The target is a chorismate mutase domain-containing protein from Bacilli.

Target sequence: MLEEQYQKIDGIDQQLAALFEQRMAVVDEIAQIKFDNQIGLTNIQREKAVMDQRLAAVEEPKFEPYIVDLYQTMILIAKQYQVKKMKALKEQAEA

Starting nanobody: QVQLQESGGGLVQPGGSLRLSCAASGFTFSDYDMYWVRQAPEKGLEWVSVILYLRGFAYYADSVKGRFTVSRDNAKNTLYLQMNSLKPEDAAQYYCAKDIVFSPDGLFGVRGQGTQVTVSS

Predicted structure:
């Protein structure tokens, strides 16, 4: 019934999870740099430019709205992580 | 000229509720993450919450999570903080803020004059 399709998605998800961890490792570095250099959480012009670049690389137009949603969600997750890390770094510096 | 004006503070009993408002002008409100921060006597600024320009997603300090709700009305250039189940440790001068920066020297950003929240029995 759907077992073959589920196995294909499971294999794809393993690759996505590994890449997402790599992305989060870079987000962690970015948060440290922002903290050390007094850089704010959001650069709206960079975020718009990154989104434009990712949309320009889309090969299947029917997936474009879902790719927009995905990248916006990844940006939100990254900001959540950065706020938590930078808050913790501030508290450590105050101790 | 960026202007932020907080209102809605006051005196409440423990367990009570208050709703803070922040009127914003002098910038494109819908393009910015907006913050609530607070300062208790003889303490530094403490981050309370952020509501992002992107989809209006919000994040909270652990101390207020589940009790406070931040929201925004981009058509009215207004930021809100609904504070429920208030505790004595929530008593502080509350500020809305734009462009908050976390740094080793503290929490910095463009903020208003603040509104006082007092919690006492």
């Amino acid at each position: 019934m759907l077992e073959e399709q589920y196995q294909k998605i499971d294999g794809i998800d393993q690759q996505l999870a590994a890449l997402f961890e790599q992305r989060m490792a870079v987000v962690d570095e970015i948060a440290q740099i922002k903290f050390d250099n007094q850089i704010g959480l959001t650069n709206i012009q960079r975020e718009k430019a990154v989104m434009d670049q990712r949309l320009a690389a889309v090969e299947e137009p029917k997936f474009e709205p879902y790719i927009v949603d995905l990248y916006q969600t990844m940006i939100l997750i990254a900001k959540q992580y950065q706020v938590k890390k930078m808050k913790a770094l501030k508290e450590q510096a105050e101790a | 000229q960026v202007q932020l004006q907080e209102s809605g503070g006051g005196l409440v009993q423990p367990g009570g509720s208050l709703r803070l408002s922040c009127a914003a002008s002098g910038f494109t409100f819908s393009d910015y993450d907006m913050y609530w921060v607070r300062q208790a006597p003889e303490k530094g600024l403490e981050w309370v919450s952020v509501i992002l320009y992107l989809r209006g997603f919000a994040y909270y300090a652990d101390s207020v999570k589940g009790r406070f709700t931040v929201s925004r009305d981009n058509a009215k250039n207004t930021l809100y903080l609904q504070m429920n189940s208030l505790k004595p440790e929530d008593a502080a001068q509350y500020y809305c803020a734009k462009d908050i920066v976390f740094s080793p020297d503290g929490l910095f950003g463009v903020r208003g004059q603040g509104t006082q929240v007092t919690v006492s029995s």

All structures and outcomes here are computed predictions, and none has been confirmed by experiment.

The first candidate is L54->S + S103->Y. In the nanobody's CDR2, L54 lies against Q72, I75 and L76 on a target helix, while S103 in CDR3 meets the target loop residue Q38. Predicted binding is much weaker than for the starting design, and no reliable pose emerges. Serine probably leaves a hydrophobic patch uncovered, but the bulky tyrosine could equally be responsible.

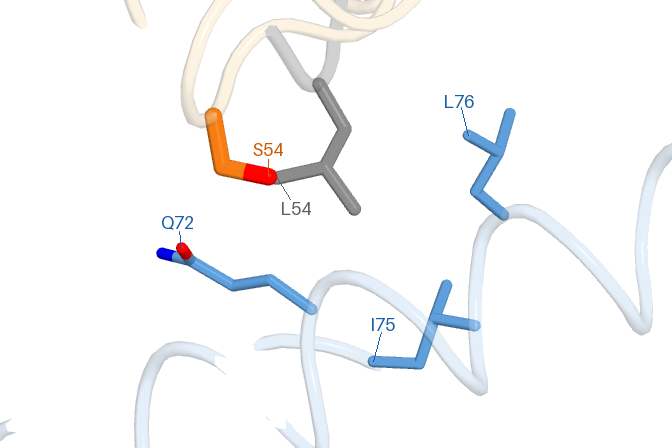
L54->S beside target Q72, I75 and L76, with the old side chain gray, the new one orange and target residues blue. Dashes in these pictures mark polar contacts in a single prediction; the text goes by what most predictions agree on, which may be fewer bonds.

Next comes D33->N + Y53->H. D33 in CDR1 hydrogen-bonds to target T42, and Y53 in CDR2 rests on target T42 and I44 while hydrogen-bonding to E47. The pair ranks far worse, leaving the nanobody's placement uncertain. Both mutations look conservative, yet one removes a charge and the other shortens the reach toward E47, and either might matter.

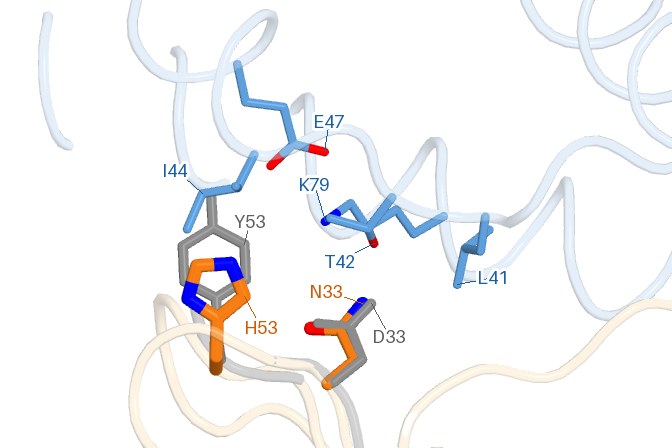
D33->N + Y53->H laid onto the earlier pose, near target T42, I44, E47 and K79.

L54->K + P104->E replaces the leucine on target Q72, I75 and L76, along with the CDR3 proline that touches target F35. Computed binding goes down sharply. There is no trustworthy pose to inspect, but putting charges at nonpolar contacts is a plausible cost, as is losing proline's restraint on the loop.

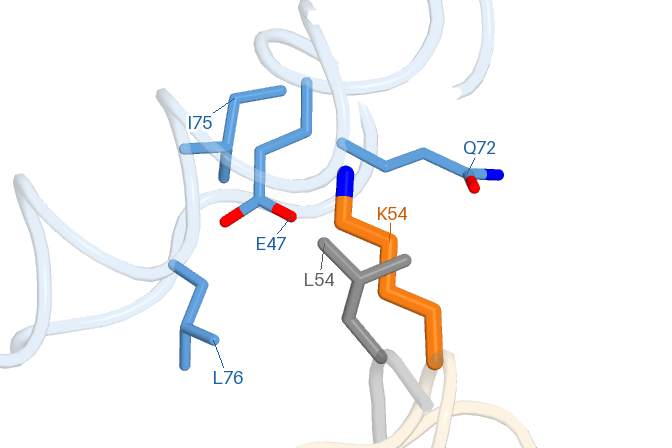
L54->K with target E47, Q72, I75 and L76.

D33->A, on its own, removes the carboxylate that bonds to target T42. This is predicted to destabilize the complex greatly, and no convincing binding mode remains. Here the loss belongs to a single position, which suggests that the aspartate is a polar anchor for which a methyl group cannot substitute.

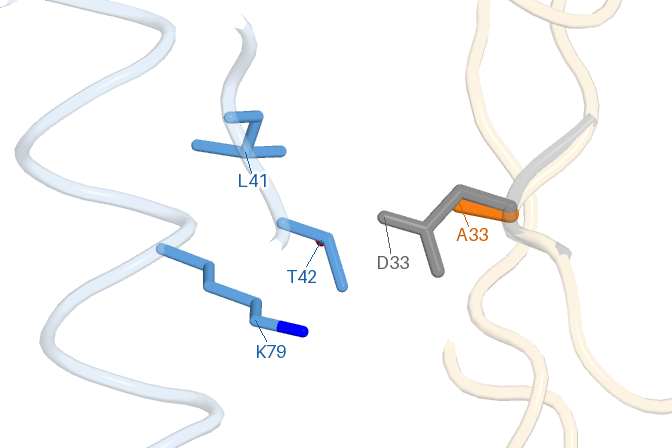
D33->A laid onto the earlier pose, near target L41, T42 and K79.

D33->P + L107->N changes the same aspartate and the CDR3 leucine that leans on target K90. Predicted affinity is lower, again without a dependable pose. Proline cannot supply the side-chain bond to T42, and asparagine is less suited to a lysine's aliphatic stem. The contacts do not explain why the drop is milder than with alanine alone.

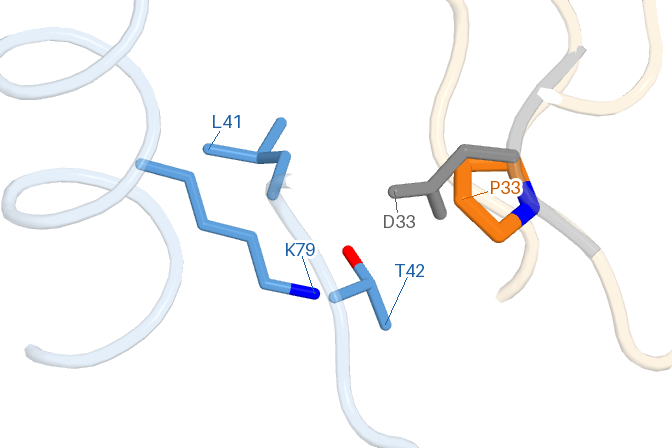
D33->P laid onto the earlier pose, near target L41, T42 and K79.

F57->Y adds a hydroxyl to the CDR2 ring that sits on target L76. Predicted binding is about the same, so the starting design remains the running best. Tyrosine keeps the L76 contact, and its hydroxyl apparently finds nothing useful to do.

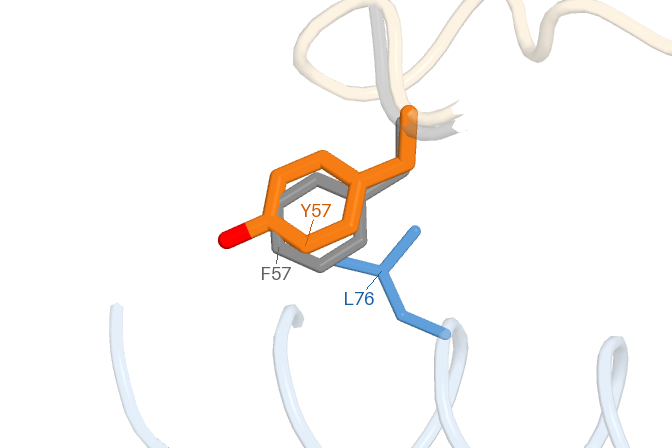
F57->Y beside target L76.

S103->D puts an acid where the CDR3 serine touches target Q38. The candidate ranks far worse and cannot be placed with confidence. Aspartate is larger than serine and costlier to strip of water, and the neutral glutamine may offer too little in return.

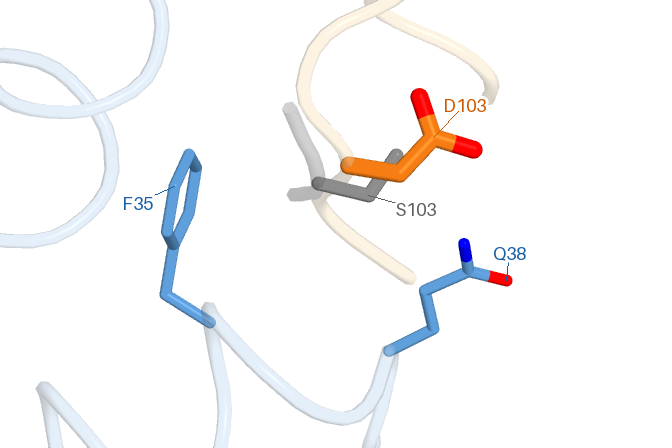
S103->D with target F35 and Q38.

Y59->T shortens a CDR2 residue that lies against target Q80 and hydrogen-bonds to the backbone of L76. Computed binding goes up, and this becomes the running best. T59 touches L76 and hydrogen-bonds to Q80. Nearby, binder L52, L54 and R55 pick up target Q72, M51 and V68, respectively, while binder F57 leaves L76. The smaller side chain seems to let CDR2 settle differently against the helix.

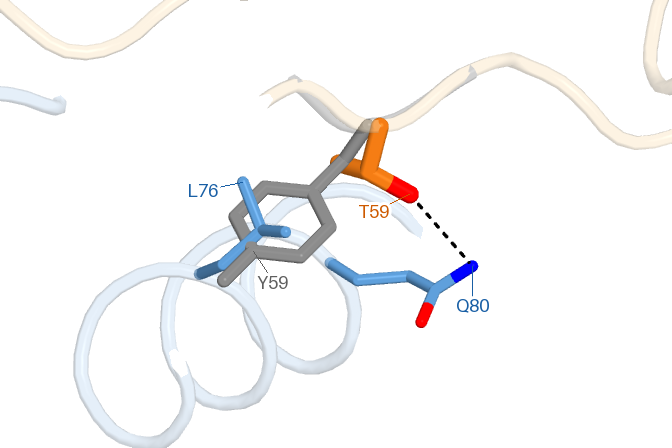
Y59->T near target L76 and Q80, with the old binder laid onto the new pose.

With T59 in place, the next candidate is L52->W + V101->I. L52 in CDR2 now contacts target Q72, I75, L76 and K79, and V101 in CDR3 contacts target Q38. The pair is predicted to stabilize the complex, and both mutations are carried forward. W52 spans from L41 in the target loop to L76, K79, Q80 and V83 on the helix, while I101 stays on Q38. In the framework, the L45 backbone gains a hydrogen bond to target K90, and W47 meets target K87. A broad indole bridging loop and helix is the likelier explanation, though its effect is not separated from the isoleucine's.

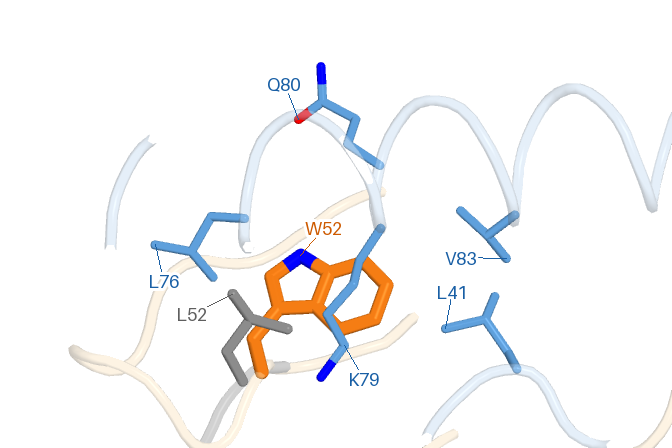
L52->W among target L41, L76, K79, Q80 and V83, with the old binder laid onto the new pose.

R55->E + I100->W alters a CDR2 arginine that hydrogen-bonds to target T73 and a CDR3 isoleucine that only grazes target G40 and L41. Predicted affinity is much lower than for the running best, with no credible pose. Glutamate may be repelled by nearby target D69, or tryptophan may crowd the target loop.

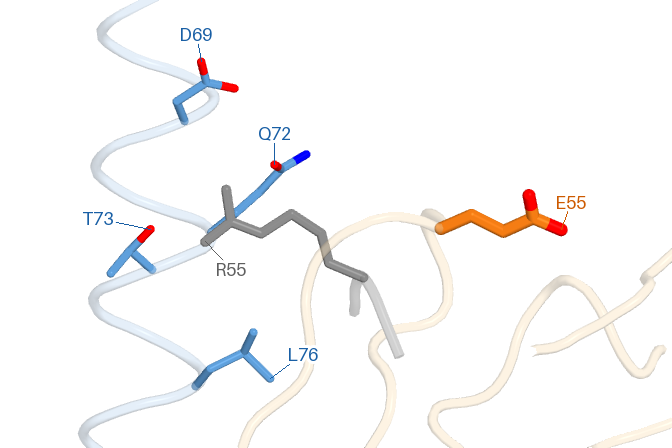
R55->E with target D69, Q72, T73 and L76.

In D33->N + Y53->T, the aspartate being replaced now forms a salt bridge with target K79 as well as its bond to T42, and the tyrosine engages target I44 and E47. Computed binding goes down steeply. N33 only brushes T42 and K79, T53 has no lasting contact, and binder D31 loses its salt bridge to target K48. Asparagine's lack of charge probably matters, although losing the aromatic ring could contribute as much.

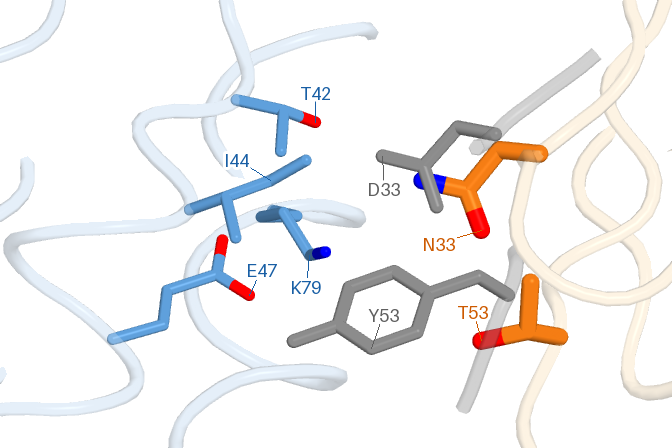
D33->N + Y53->T with target T42, I44, E47 and K79.

L54->F enlarges the side chain on target Q72, I75 and L76. Predicted affinity is essentially unchanged, and leucine stays. F54 covers Q72, T73 and L76. Binder Y32 gains target I44 and binder I100 makes a backbone hydrogen bond with target L41, but R55 loses target T73 and T59 loses target Q80 and V83. These gains and losses may simply cancel.

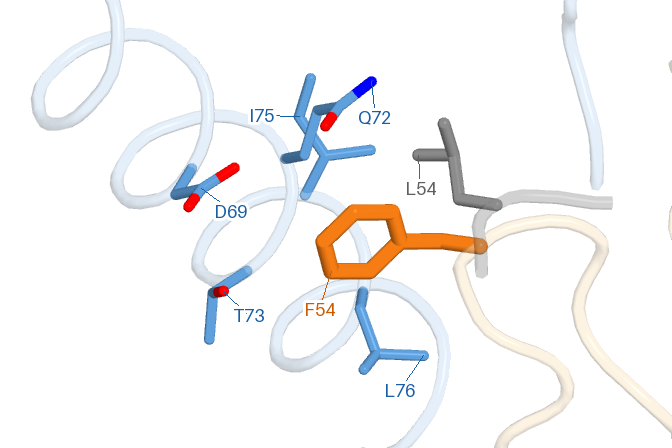
L54->F with target Q72, T73, I75 and L76.

Y35->I + F57->M replaces a CDR1 tyrosine in light contact with target L41 and T42, and the phenylalanine that is back on target L76. This candidate ranks worse. M57 still reaches L76, but I35 finds no consistent partner, and binder T59 and A61 slip off target V83 and K87. The tyrosine may support the interface more than its light contact suggests, or position 57 may prefer a ring.

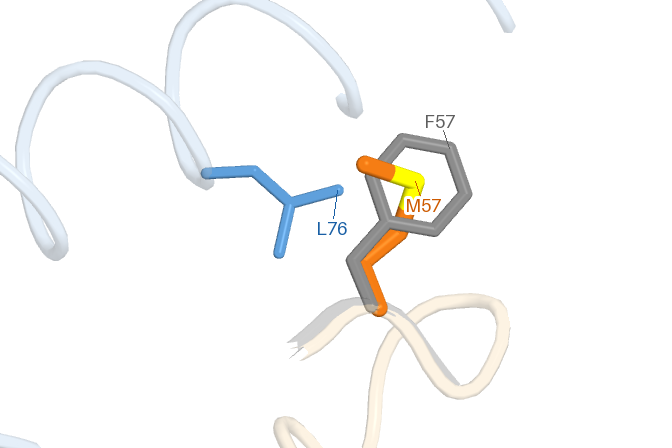
F57->M beside target L76.

D31->Y + D33->R changes the CDR1 acids that pair with target K48 and K79, respectively. Predicted binding is far weaker, and the pose is too uncertain to read. Electrostatics offers a likely reason, since neither salt bridge can survive and arginine would bring a positive charge up to a lysine.

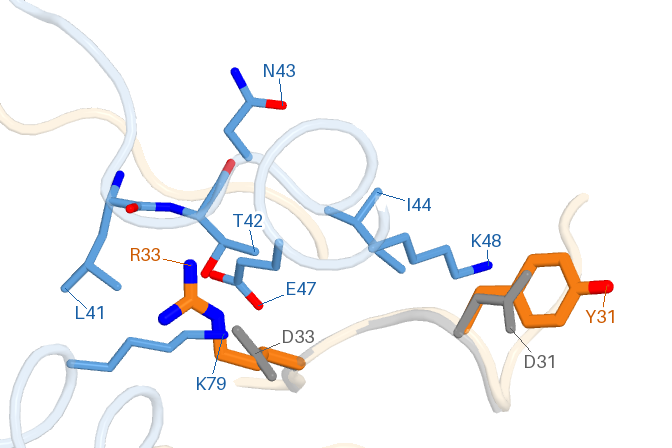
D31->Y + D33->R laid onto the earlier pose, near target T42, I44, K48 and K79.

L54->I + F57->H changes the leucine on target Q72, I75 and L76 and the phenylalanine on L76. Predicted affinity is higher, making this the running best. Both new side chains keep the same partners. Elsewhere, binder Y32 gains target I44 and R55 bonds to the backbone of target D69, while T59 loses target Q80. The branched isoleucine or the smaller ring may adjust how CDR2 sits, but the contacts do not settle which.

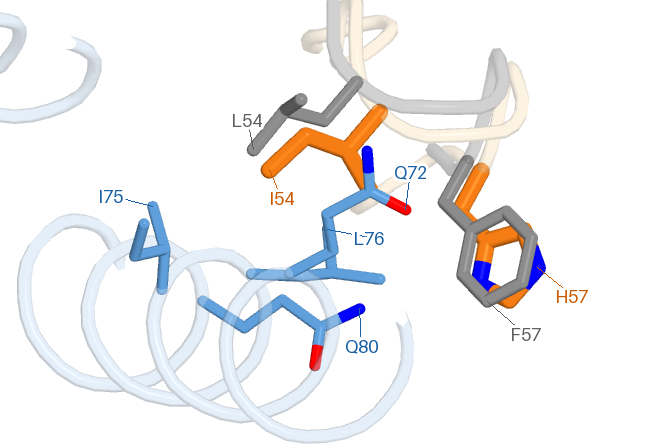
L54->I + F57->H with target Q72, I75, L76 and Q80.

W52->L + F102->Y restores leucine where tryptophan bridges target L41 and the helix, and adds a hydroxyl to the CDR3 ring lying among target F35, V83, M86, K87 and K90. The combination is predicted to destabilize the complex severely. L52 shifts toward Q72 and I75, giving up L41, Q80 and V83, while Y102 loses F35 and K90. The bond from binder D33 to target T42 also disappears. This fits a need for bulk at 52 and a nonpolar ring at 102, without showing which matters more.

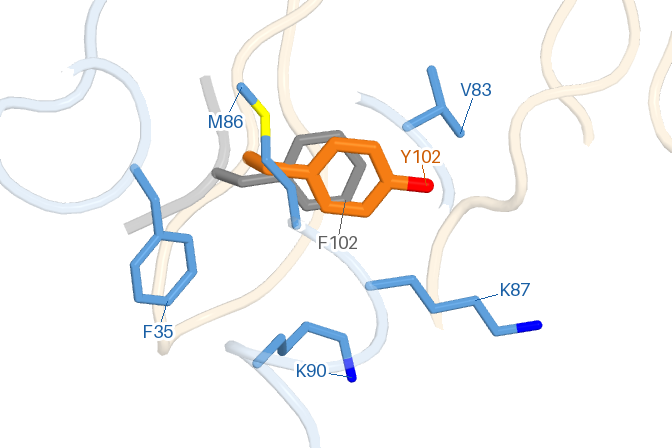
F102->Y among target F35, V83, M86, K87 and K90.

T59->Y + L107->Q brings back tyrosine where threonine now touches target V83, and replaces the leucine on target K90. Computed binding goes down. Y59 contacts Q80 and V83, but Q107 has no steady partner. Binder W52 loses V83, and framework Y60 and D62 lose their polar links to target K84. Tyrosine may compete with the tryptophan for space, though the lost leucine contact could also account for the drop.

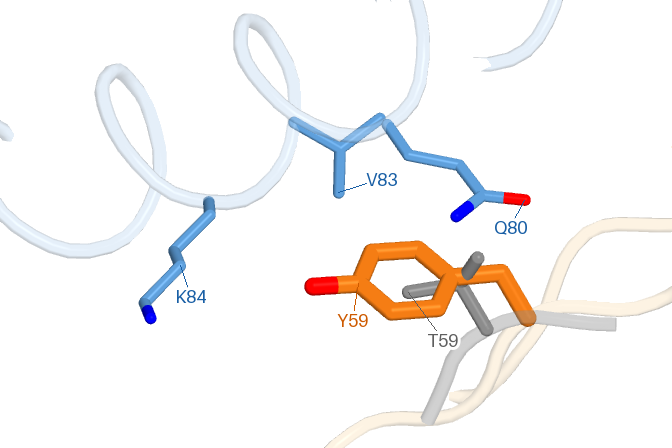
T59->Y with target Q80, V83 and K84.

R55->Y + T59->H replaces the arginine, now salt-bridged to target D69 and hydrogen-bonded to its backbone and to T73, along with the threonine on target V83. The result ranks far worse. Y55 reaches target E64 and V68, while H59 takes over D69 and T73, and the bond from binder D33 to target T42 and the framework links to target K84 are lost. Such different partners suggest that the nanobody has slid along the helix, away from its anchors.

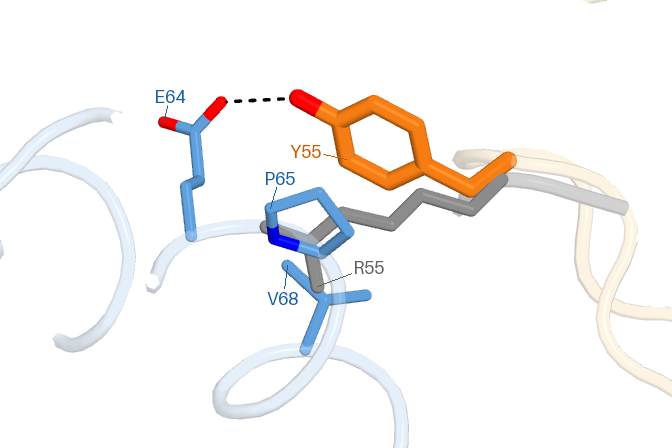
R55->Y near target E64, P65 and V68, with the old binder laid onto the new pose.

D33->Q + W52->I changes residues that both connect the target loop to the helix, the aspartate through T42 and K79, the tryptophan through L41, L76, K79, Q80 and V83. Predicted binding is much weaker, and no clear pose is found. Glutamine lacks the charge and isoleucine the breadth, so both connections probably suffer.

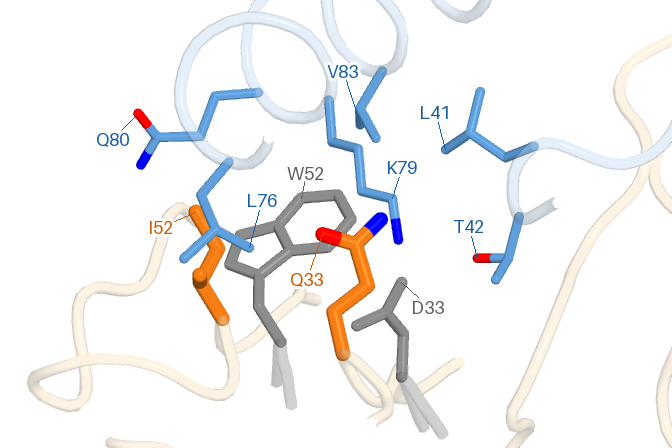
D33->Q + W52->I with target L41, T42, L76, K79 and V83.

The best design overall carries L52->W + L54->I + F57->H + Y59->T + V101->I. It ranks far better than the starting nanobody, and its interface is predicted with moderate confidence.

Final sequence: QVQLQESGGGLVQPGGSLRLSCAASGFTFSDYDMYWVRQAPEKGLEWVSVIWYIRGHATYADSVKGRFTVSRDNAKNTLYLQMNSLKPEDAAQYYCAKDIIFSPDGLFGVRGQGTQVTVSS

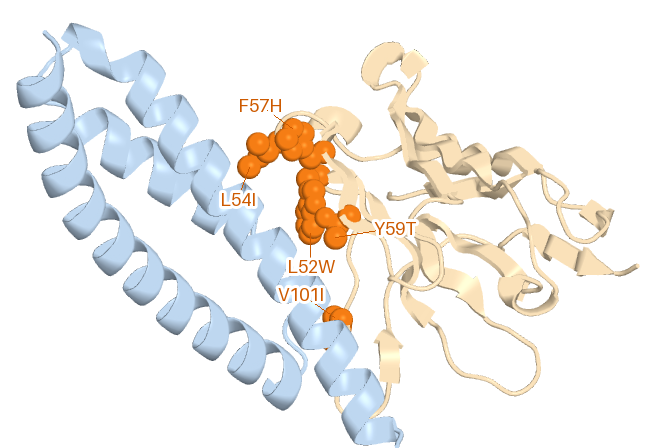
The final complex, with the target pale blue, the binder pale orange and side chains that differ from the start as orange spheres.

The predictions favor a binder that holds both the target loop from Q38 to T42 and the helical face from D69 to K90. Its nonpolar core is a broad tryptophan at 52, a hydrophobic residue at 54 against target I75 and L76, and phenylalanine at 102 between target F35 and the helix. Position 54 accommodates leucine, isoleucine or phenylalanine, position 57 accepts several aromatic rings, and a compact threonine is preferred to tyrosine at 59.

Around that core, the predictions favor complementary charge and hydrogen bonding. The clearest case is binder D33, facing target T42 and K79, since every candidate that replaces it ranks worse. Binder D31 against target K48, Y53 against I44 and E47, and R55 against D69 and T73 also look worth keeping, as do the framework contacts with target K84, K87 and K90.

The changes to avoid are those that neutralize or reverse these charges, put an acid at 103, shrink the aromatics at 52 or 53, or make 54, 102, 104 or 107 more polar. Only the warnings at 33 and 103 rest on single mutations, and the rest are inferred from pairs.